# Mutating an antibody Fv against a CDI immunity protein

The target was a CDI immunity protein domain-containing protein from Bacillales, possibly a single domain of it.

Target sequence: MLIDKQPVIQDFFSFLKSDLLDVLECLSNGEPWQDHMMGYELPEHSEENEFKEGIMIFINTSSYNEIIMKSTDFYDCLKEICVEFIGENPEQKDQVNLLIDKIKVVLNL

Starting Fv, numbered sequentially along each chain: VH: QVQLVQSGAEVKKPGASVKVSCKASGYTFKSYRIHWVRQAPGQGLEWMGYIIVVNGETKYNEKFKGKATMTSDTSASTAYMELSSLRSDDTAVYYCARGLRRTYVFAYWGQGTTVTVSS VL: DIVMTQSPSTLSASVGDRVTITCKASQSINNHLAWYQQKPGKAPKLLISDASKLQSGVPSRFSGSGSGTEFTLTISSLQPDDFATYFCQQYGEDPLTFGQGTKLEIK

The predicted pose of the binder on its target:
Amino acid sequence: MLIDKQPVIQDFFSFLKSDLLDVLECLSNGEPWQDHMMGYELPEHSEENEFKEGIMIFINTSSYNEIIMKSTDFYDCLKEICVEFIGENPEQKDQVNLLIDKIKVVLNL
Amino acid sequence: QVQLVQSGAEVKKPGASVKVSCKASGYTFKSYRIHWVRQAPGQGLEWMGYIIVVNGETKYNEKFKGKATMTSDTSASTAYMELSSLRSDDTAVYYCARGLRRTYVFAYWGQGTTVTVSS
Amino acid sequence: DIVMTQSPSTLSASVGDRVTITCKASQSINNHLAWYQQKPGKAPKLLISDASKLQSGVPSRFSGSGSGTEFTLTISSLQPDDFATYFCQQYGEDPLTFGQGTKLEIK
């Protein structure tokens, strides 16, 4: 559950919702994404060895914070935000679900 | 290994424009911003701004708004900076730079592009 | 804008000397300070990040200290390769700003 995660993880997924479709598209293509404040990095794009174990997320508000998430945890948090987004944007349900299925393959889950 | 290779020196007349390129290699281009820094002859360093190459969003130091335009071509792993309405005080070395991870600490620099503006 | 003020502007020293360069910020930047070395005709080289974190491949005679508004770069025993210009840079807030530089010259 996202609510049980560290503050940096909760903030990342909370802010992600405003850019959700762009983020899902980048993830489904195995591509990195960021904006002025936050982003993620997939293991194959990392310059540090420990990142092969997961997905790095970062957020830079009043201070820079980063954490490495297991791909399963990242995916579960992402699905939770997708459910919220679909509830607010029901016409986009099929597009979001298609992208989530592609992302599962990209993350090897 | 990370490399930033810039286009060659330019000599321009006042009123012209110039477009400097910065070709990146050795890392995932879309994962990092490209910053531009200028250094006038015998002077210190000035941060000009950055481009988030994955989506094309830019941030400019207010000092260079209207003077500089930053773009990128992700298929070519190349960032560009165009300087318009050149004046003699635009004469400088222009560097592209990449940070350590997502920080604004510049571990990787291009070799610099000298732009000379003279009559 | 955060103004970064370096002192001295020029420093004459001999091989083997201990040298100290100071950088002052116009407001607190916590530890968000980097030091660069630049030789003529070359791009700057990152020496230190986070005020005191020595970058890989940089000799251990270089060290940084400070927090808040006042920072120092120290070279414990000056070598011939160290004659260059040194810049501090803050990254505590936009726009990023550099000190005016300190030219380290052979005496």

All structures and binding effects described here were computed by a model, and none was measured experimentally.

## Design 1: heavy-chain K30Y

K30Y replaced a CDR-H1 lysine that formed a salt bridge with target E31 and rested against P32. Against the parent, here the starting Fv, the mutation was predicted to lose heavily on binding. The variant could not be placed reliably on the target, so its contacts were unknown, although loss of the charge pair was a plausible cause. K30 was retained.

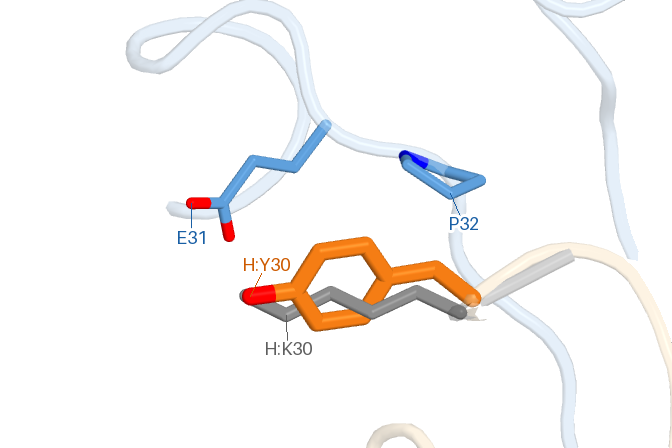
Heavy-chain K30Y overlaid on the parent's pose near target E31 and P32, with the old side chain gray, the new one orange and target residues blue. Throughout, dashed lines are the polar contacts of just the one model drawn; a bond that most other predictions lack is treated as absent in the text.

## Design 2: heavy-chain N55I

N55I changed a CDR-H2 asparagine that hydrogen-bonded to the backbone of target Q34. In the model, the variant looked like a better binder than the parent. The isoleucine lay against target D35, suggesting that close packing was worth more here than a hydrogen bond for which water could compete. N55I was carried forward.

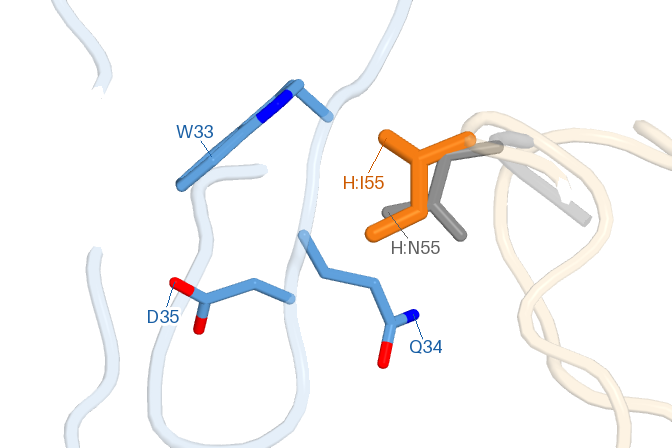
Heavy-chain N55I beside target W33, Q34 and D35.

## Design 3: heavy-chain T28R

T28R lengthened a CDR-H1 side chain that touched target P32 and H45. Its predicted effect on binding was to weaken it. Arginine kept those contacts and added a hydrogen bond to H45, but heavy-chain S31 lost its packing against target P32. The new bond may not have repaid the disturbance nearby, and T28 stayed.

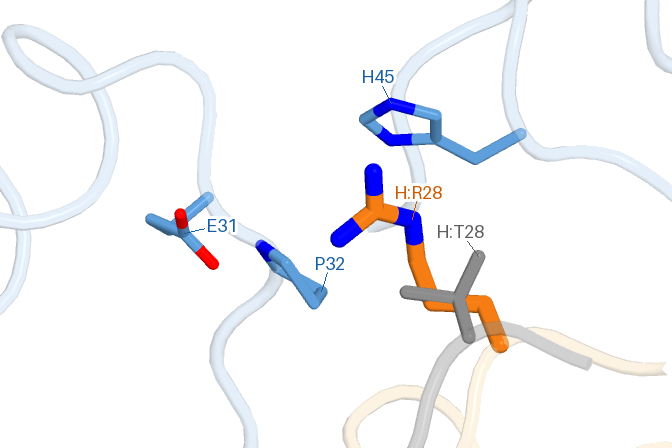
Heavy-chain T28R with target E31, P32 and H45.

## Design 4: heavy-chain K30R and Y50H

K30R altered the lysine contacting target E31 and P32, while Y50H replaced a CDR-H2 tyrosine that lay against target H36 and hydrogen-bonded to it. Compared with the parent, the pair produced far looser predicted binding. No dependable bound structure emerged, and the loss could not be assigned to either mutation, even though one preserved a charge and the other an aromatic ring. Neither was kept.

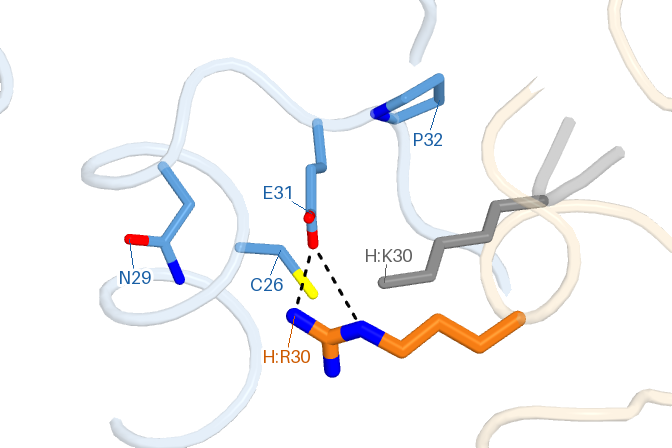
Heavy-chain K30R near target C26, N29, E31 and P32.

## Design 5: heavy-chain V54S

V54S put a small polar residue in place of the CDR-H2 valine that leaned on target W33. With it introduced, the predicted affinity fell sharply. Serine only grazed target Q34, and heavy-chain K30 lost its packing against target P32. The valine probably supplied a hydrophobic contact with the tryptophan that also steadied its neighbours, and it was retained.

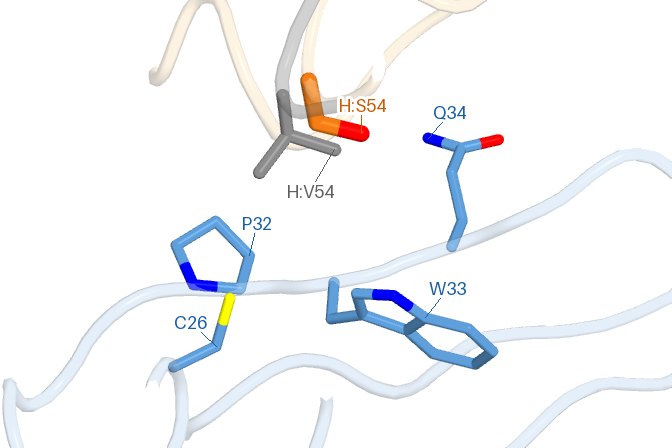
Heavy-chain V54S with target C26, P32, W33 and Q34.

## Design 6: heavy-chain R101W

R101W replaced a CDR-H3 arginine that lay against target F51 and formed a salt bridge with E66. Against the parent, it was predicted to lose on binding. Tryptophan settled instead against target Y40, E41, M56 and F58, while heavy-chain R102 took up a salt bridge with E66. The broad aromatic contact apparently did not make up for the original interactions, so R101 stayed.

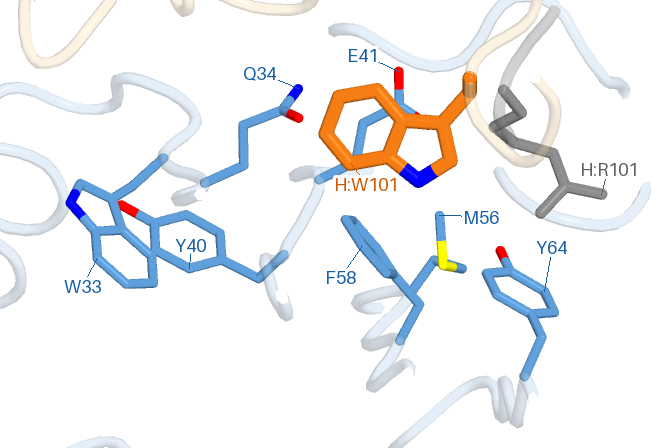
Heavy-chain R101W among target residues including Y40, E41, M56 and F58.

## Design 7: heavy-chain E57R

E57R reversed the charge of a CDR-H2 glutamate that hydrogen-bonded to target H36. The modelled variant looked like a far worse binder than the parent. Its position on the target was too uncertain to reveal contacts. A long, positive side chain may have been a poor neighbour for the histidine, and the mutation was discarded.

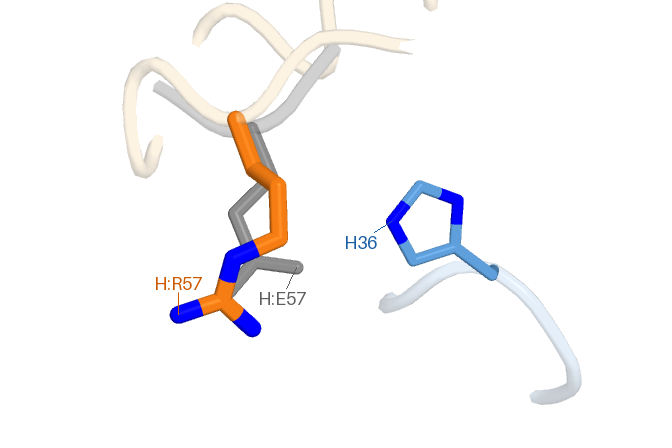
Heavy-chain E57R overlaid on the parent's pose beside target H36.

## Design 8: heavy-chain R101G

R101G removed the CDR-H3 side chain that reached target F51 and E66. What it did to computed binding was weaken it. Glycine held no lasting contact with the target and may also have made the loop more flexible. Together with R101W, this suggested that the site favored arginine's combination of reach and charge. The parent was unchanged.

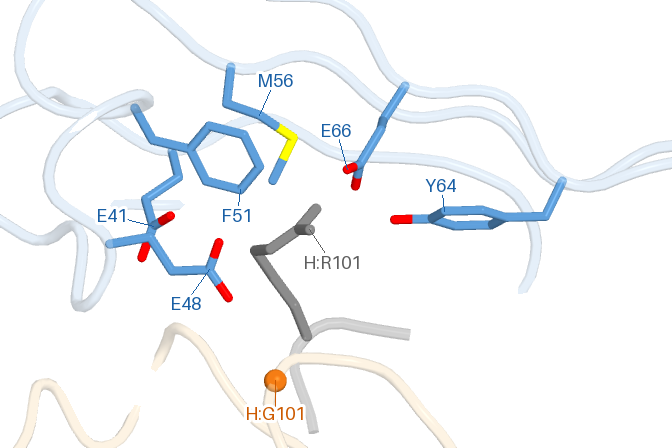
Heavy-chain R101G with target residues including E48, F51 and E66.

## Design 9: heavy-chain Y50D

Y50D exchanged the CDR-H2 tyrosine that packed and hydrogen-bonded against target H36 for a short acid. Relative to the parent, it produced much looser modelled binding. Aspartate made no persistent contact, and heavy-chain R33 lost its hydrogen bond to target Q34. The tyrosine's length and ring probably mattered, a reading consistent with the design containing Y50H. Y50 was kept.

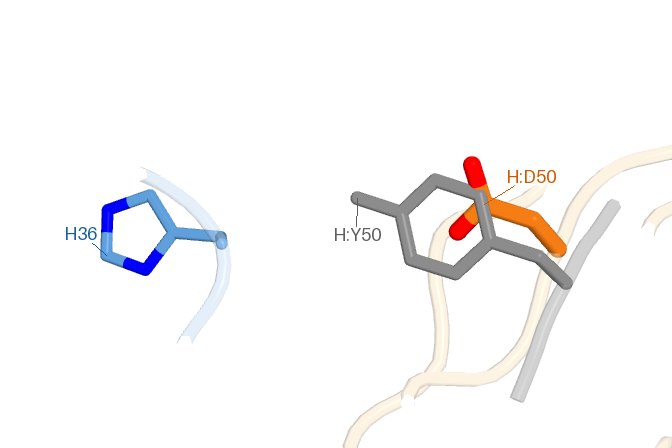
Heavy-chain Y50D beside target H36.

## Design 10: heavy-chain S31A and Y32H

S31A and Y32H changed adjacent CDR-H1 residues. The serine touched target P32 and made a backbone hydrogen bond to Q34, while the tyrosine lay against target E47 and hydrogen-bonded to it. With both mutations introduced, the predicted affinity rose substantially.

Alanine preserved the serine's contacts, whereas histidine only brushed target Q34 and E47. In CDR-H3, heavy-chain R102 gained a hydrogen bond to target Y64 and a salt bridge with E66. The smaller residues may have let that loop seat better, but neither mutation could be credited alone. Both entered the parent.

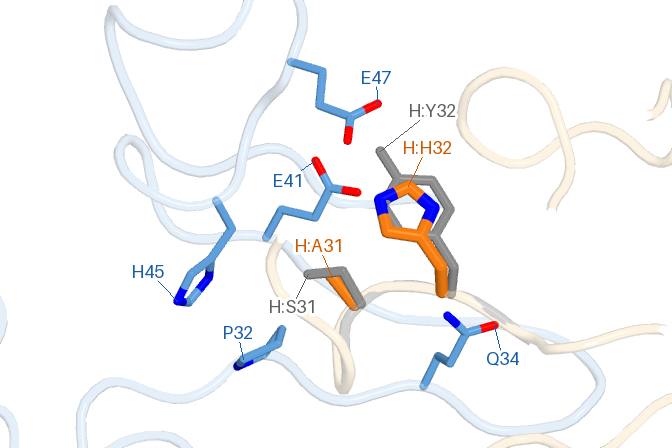
Heavy-chain S31A and Y32H with target P32, Q34, E41, H45 and E47.

## Design 11: heavy-chain I55S and E57L

In CDR-H2, I55S replaced the isoleucine resting on target D35, and E57L replaced the glutamate bonded to target H36. Against the parent, the pair was predicted to tie on binding. Serine scarcely reached target Q34, leucine covered D35 and H36, and heavy-chain R101 lost its packing against target F51. Leucine may have taken over the isoleucine's role, although the separate effects were unknown. Neither mutation was adopted.

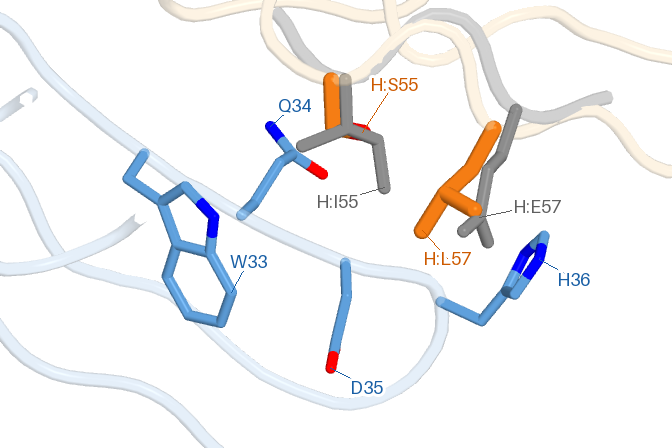
Heavy-chain I55S and E57L near target W33, Q34, D35 and H36.

## Design 12: heavy-chain K59D

K59D reversed the charge of a CDR-H2 lysine in glancing contact with target H36. In the model, the variant looked like neither a better nor a worse binder than the parent. Aspartate was just as marginally engaged, suggesting that this position lay too far out for its charge to matter. K59 remained.

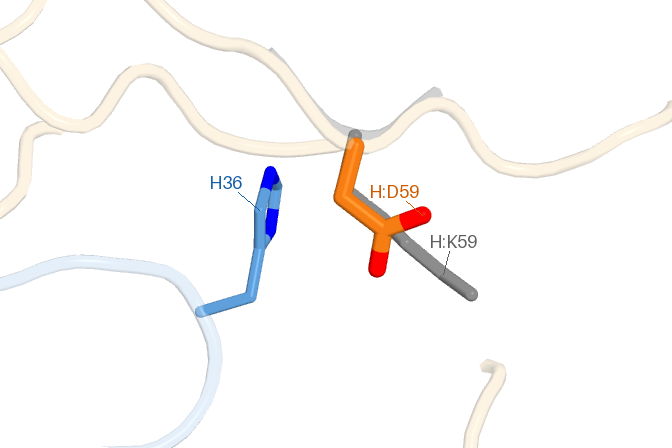
Heavy-chain K59D near target H36.

## Design 13: heavy-chain R102H

R102H replaced a CDR-H3 arginine that formed salt bridges with target E41 and E66, lay against M56 and F58, and hydrogen-bonded to Y64. Its predicted effect on binding was to strengthen it.

Histidine nestled against target E41, F58 and Y64, with a hydrogen bond to E41 and a backbone hydrogen bond to N60. Heavy-chain R33, T103 and Y104 gained packing against target H36, Y64 and N60, respectively, while heavy-chain T28, K30 and R101 lost packing against target P32, E31 and E48. The compact ring probably let CDR-H3 fit more closely, outweighing the lost salt bridges. R102H was carried forward.

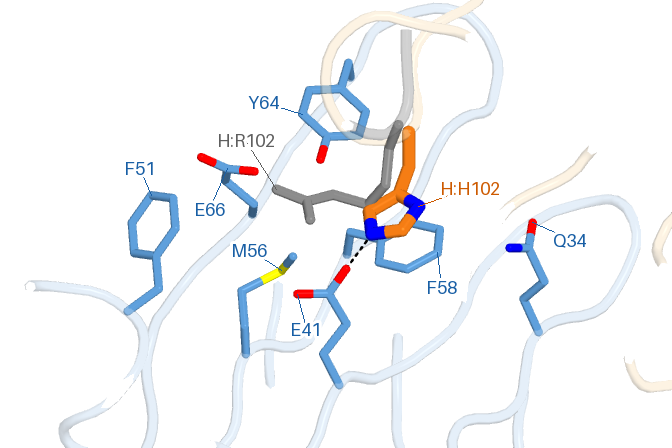
Heavy-chain R102H among target residues including E41, M56, F58, Y64 and E66.

## Design 14: heavy-chain H32D

H32D placed an acid where the CDR-H1 histidine lightly touched target Q34, E41 and E47. Compared with the parent, it produced looser predicted binding. Aspartate only skimmed Q34. Heavy-chain Y27 gained packing against target E47, but heavy-chain Y104 lost its packing against target N60. Repulsion from the nearby target glutamates was a likely cause, and H32 stayed.

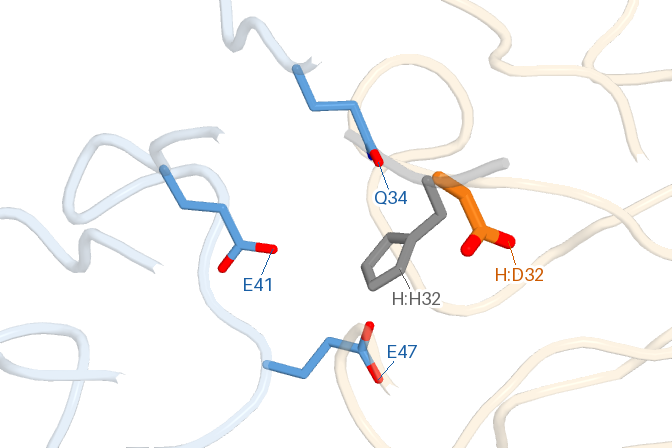
Heavy-chain H32D with target Q34, E41 and E47.

## Design 15: heavy-chain H32K

H32K gave a positive charge to the same position, at the fringe of target Q34, E41 and E47. With it introduced, the computed affinity held about steady. Lysine formed a salt bridge with E41, and heavy-chain H102 gained contact with target M56. The cost of desolvating and ordering a flexible lysine may have cancelled these gains. The histidine was retained.

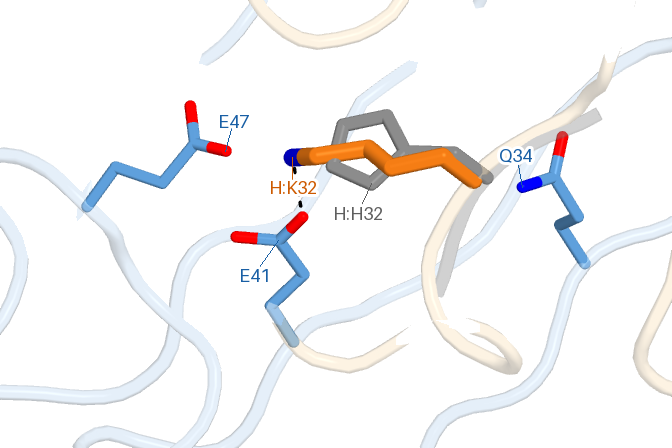
Heavy-chain H32K with target Q34, E41 and E47.

## Design 16: heavy-chain R33Q

R33Q replaced a CDR-H1 arginine that hydrogen-bonded to target Q34 and to the backbone of D35 and H36, and also lay against H36. Against the parent, it was expected to tie on binding. Glutamine kept only the bond to Q34, and the contacts did not explain why the losses cost so little. R33 remained.

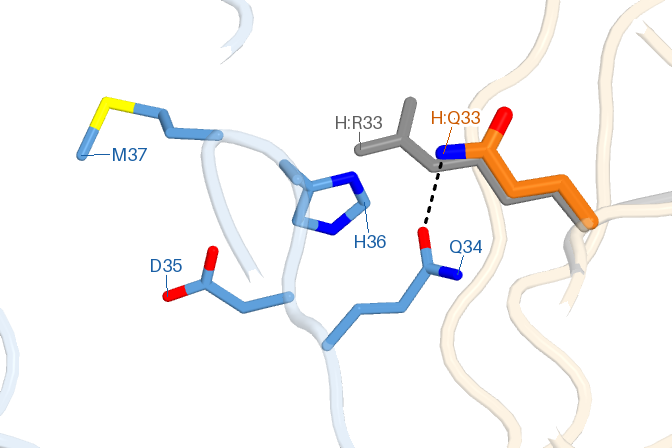
Heavy-chain R33Q beside target Q34, D35, H36 and M37.

## Design 17: heavy-chain Y104V

Y104V shortened a CDR-H3 side chain that rested on target N60. The modelled variant looked about as good a binder as the parent. Valine hardly reached N60, while heavy-chain H102 gained packing against target M56. Either the tyrosine contributed little or the adjustment compensated for it. The mutation was not kept.

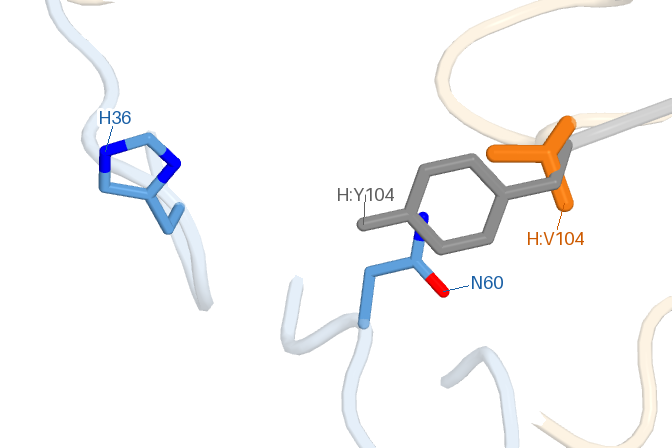
Heavy-chain Y104V with target H36 and N60.

## The final design

Design 13 was the best overall, carrying heavy-chain S31A, Y32H, N55I and R102H. It was predicted to bind far better than the starting Fv, and its interface was modelled with confidence.

Final sequence: VH: QVQLVQSGAEVKKPGASVKVSCKASGYTFKAHRIHWVRQAPGQGLEWMGYIIVVIGETKYNEKFKGKATMTSDTSASTAYMELSSLRSDDTAVYYCARGLRHTYVFAYWGQGTTVTVSS VL: DIVMTQSPSTLSASVGDRVTITCKASQSINNHLAWYQQKPGKAPKLLISDASKLQSGVPSRFSGSGSGTEFTLTISSLQPDDFATYFCQQYGEDPLTFGQGTKLEIK

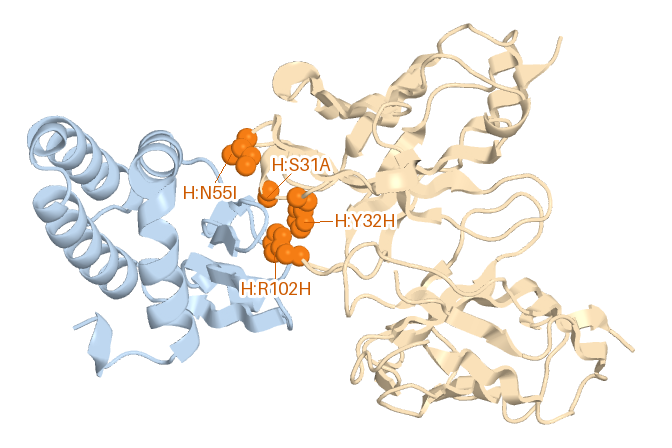
The whole final complex, with the target pale blue, the binder pale orange and the side chains that differ from the start as orange spheres.

## What the target favored

Along the target loop from E31 to H36, the predictions favored heavy-chain K30 opposite E31, hydrophobic V54 against W33, and the full tyrosine side chain of Y50 against H36. They also favored aliphatic packing on target D35, supplied by heavy-chain I55 or perhaps by leucine at 57. In CDR-H1, alanine and histidine at 31 and 32 were preferred as a pair to serine and tyrosine.

On the target's acidic and aromatic surface, the predictions favored arginine at heavy-chain 101, reaching target F51 and E66, and a compact histidine at 102, fitted against target E41, F58 and Y64. Heavy-chain I52, R98 and T103 and light-chain H32 also made contacts in the final model but were never varied. Heavy-chain 33, 59 and 104 tolerated the substitutions tried.

The heavy-chain changes to avoid, by these predictions, were arginine at 28 or 57, tyrosine at 30, aspartate at 32 or 50, serine at 54, tryptophan or glycine at 101, and K30R combined with Y50H. An added hydrogen bond or salt bridge did not by itself improve predicted binding, which seemed to depend as much on how a side chain fitted among its neighbours.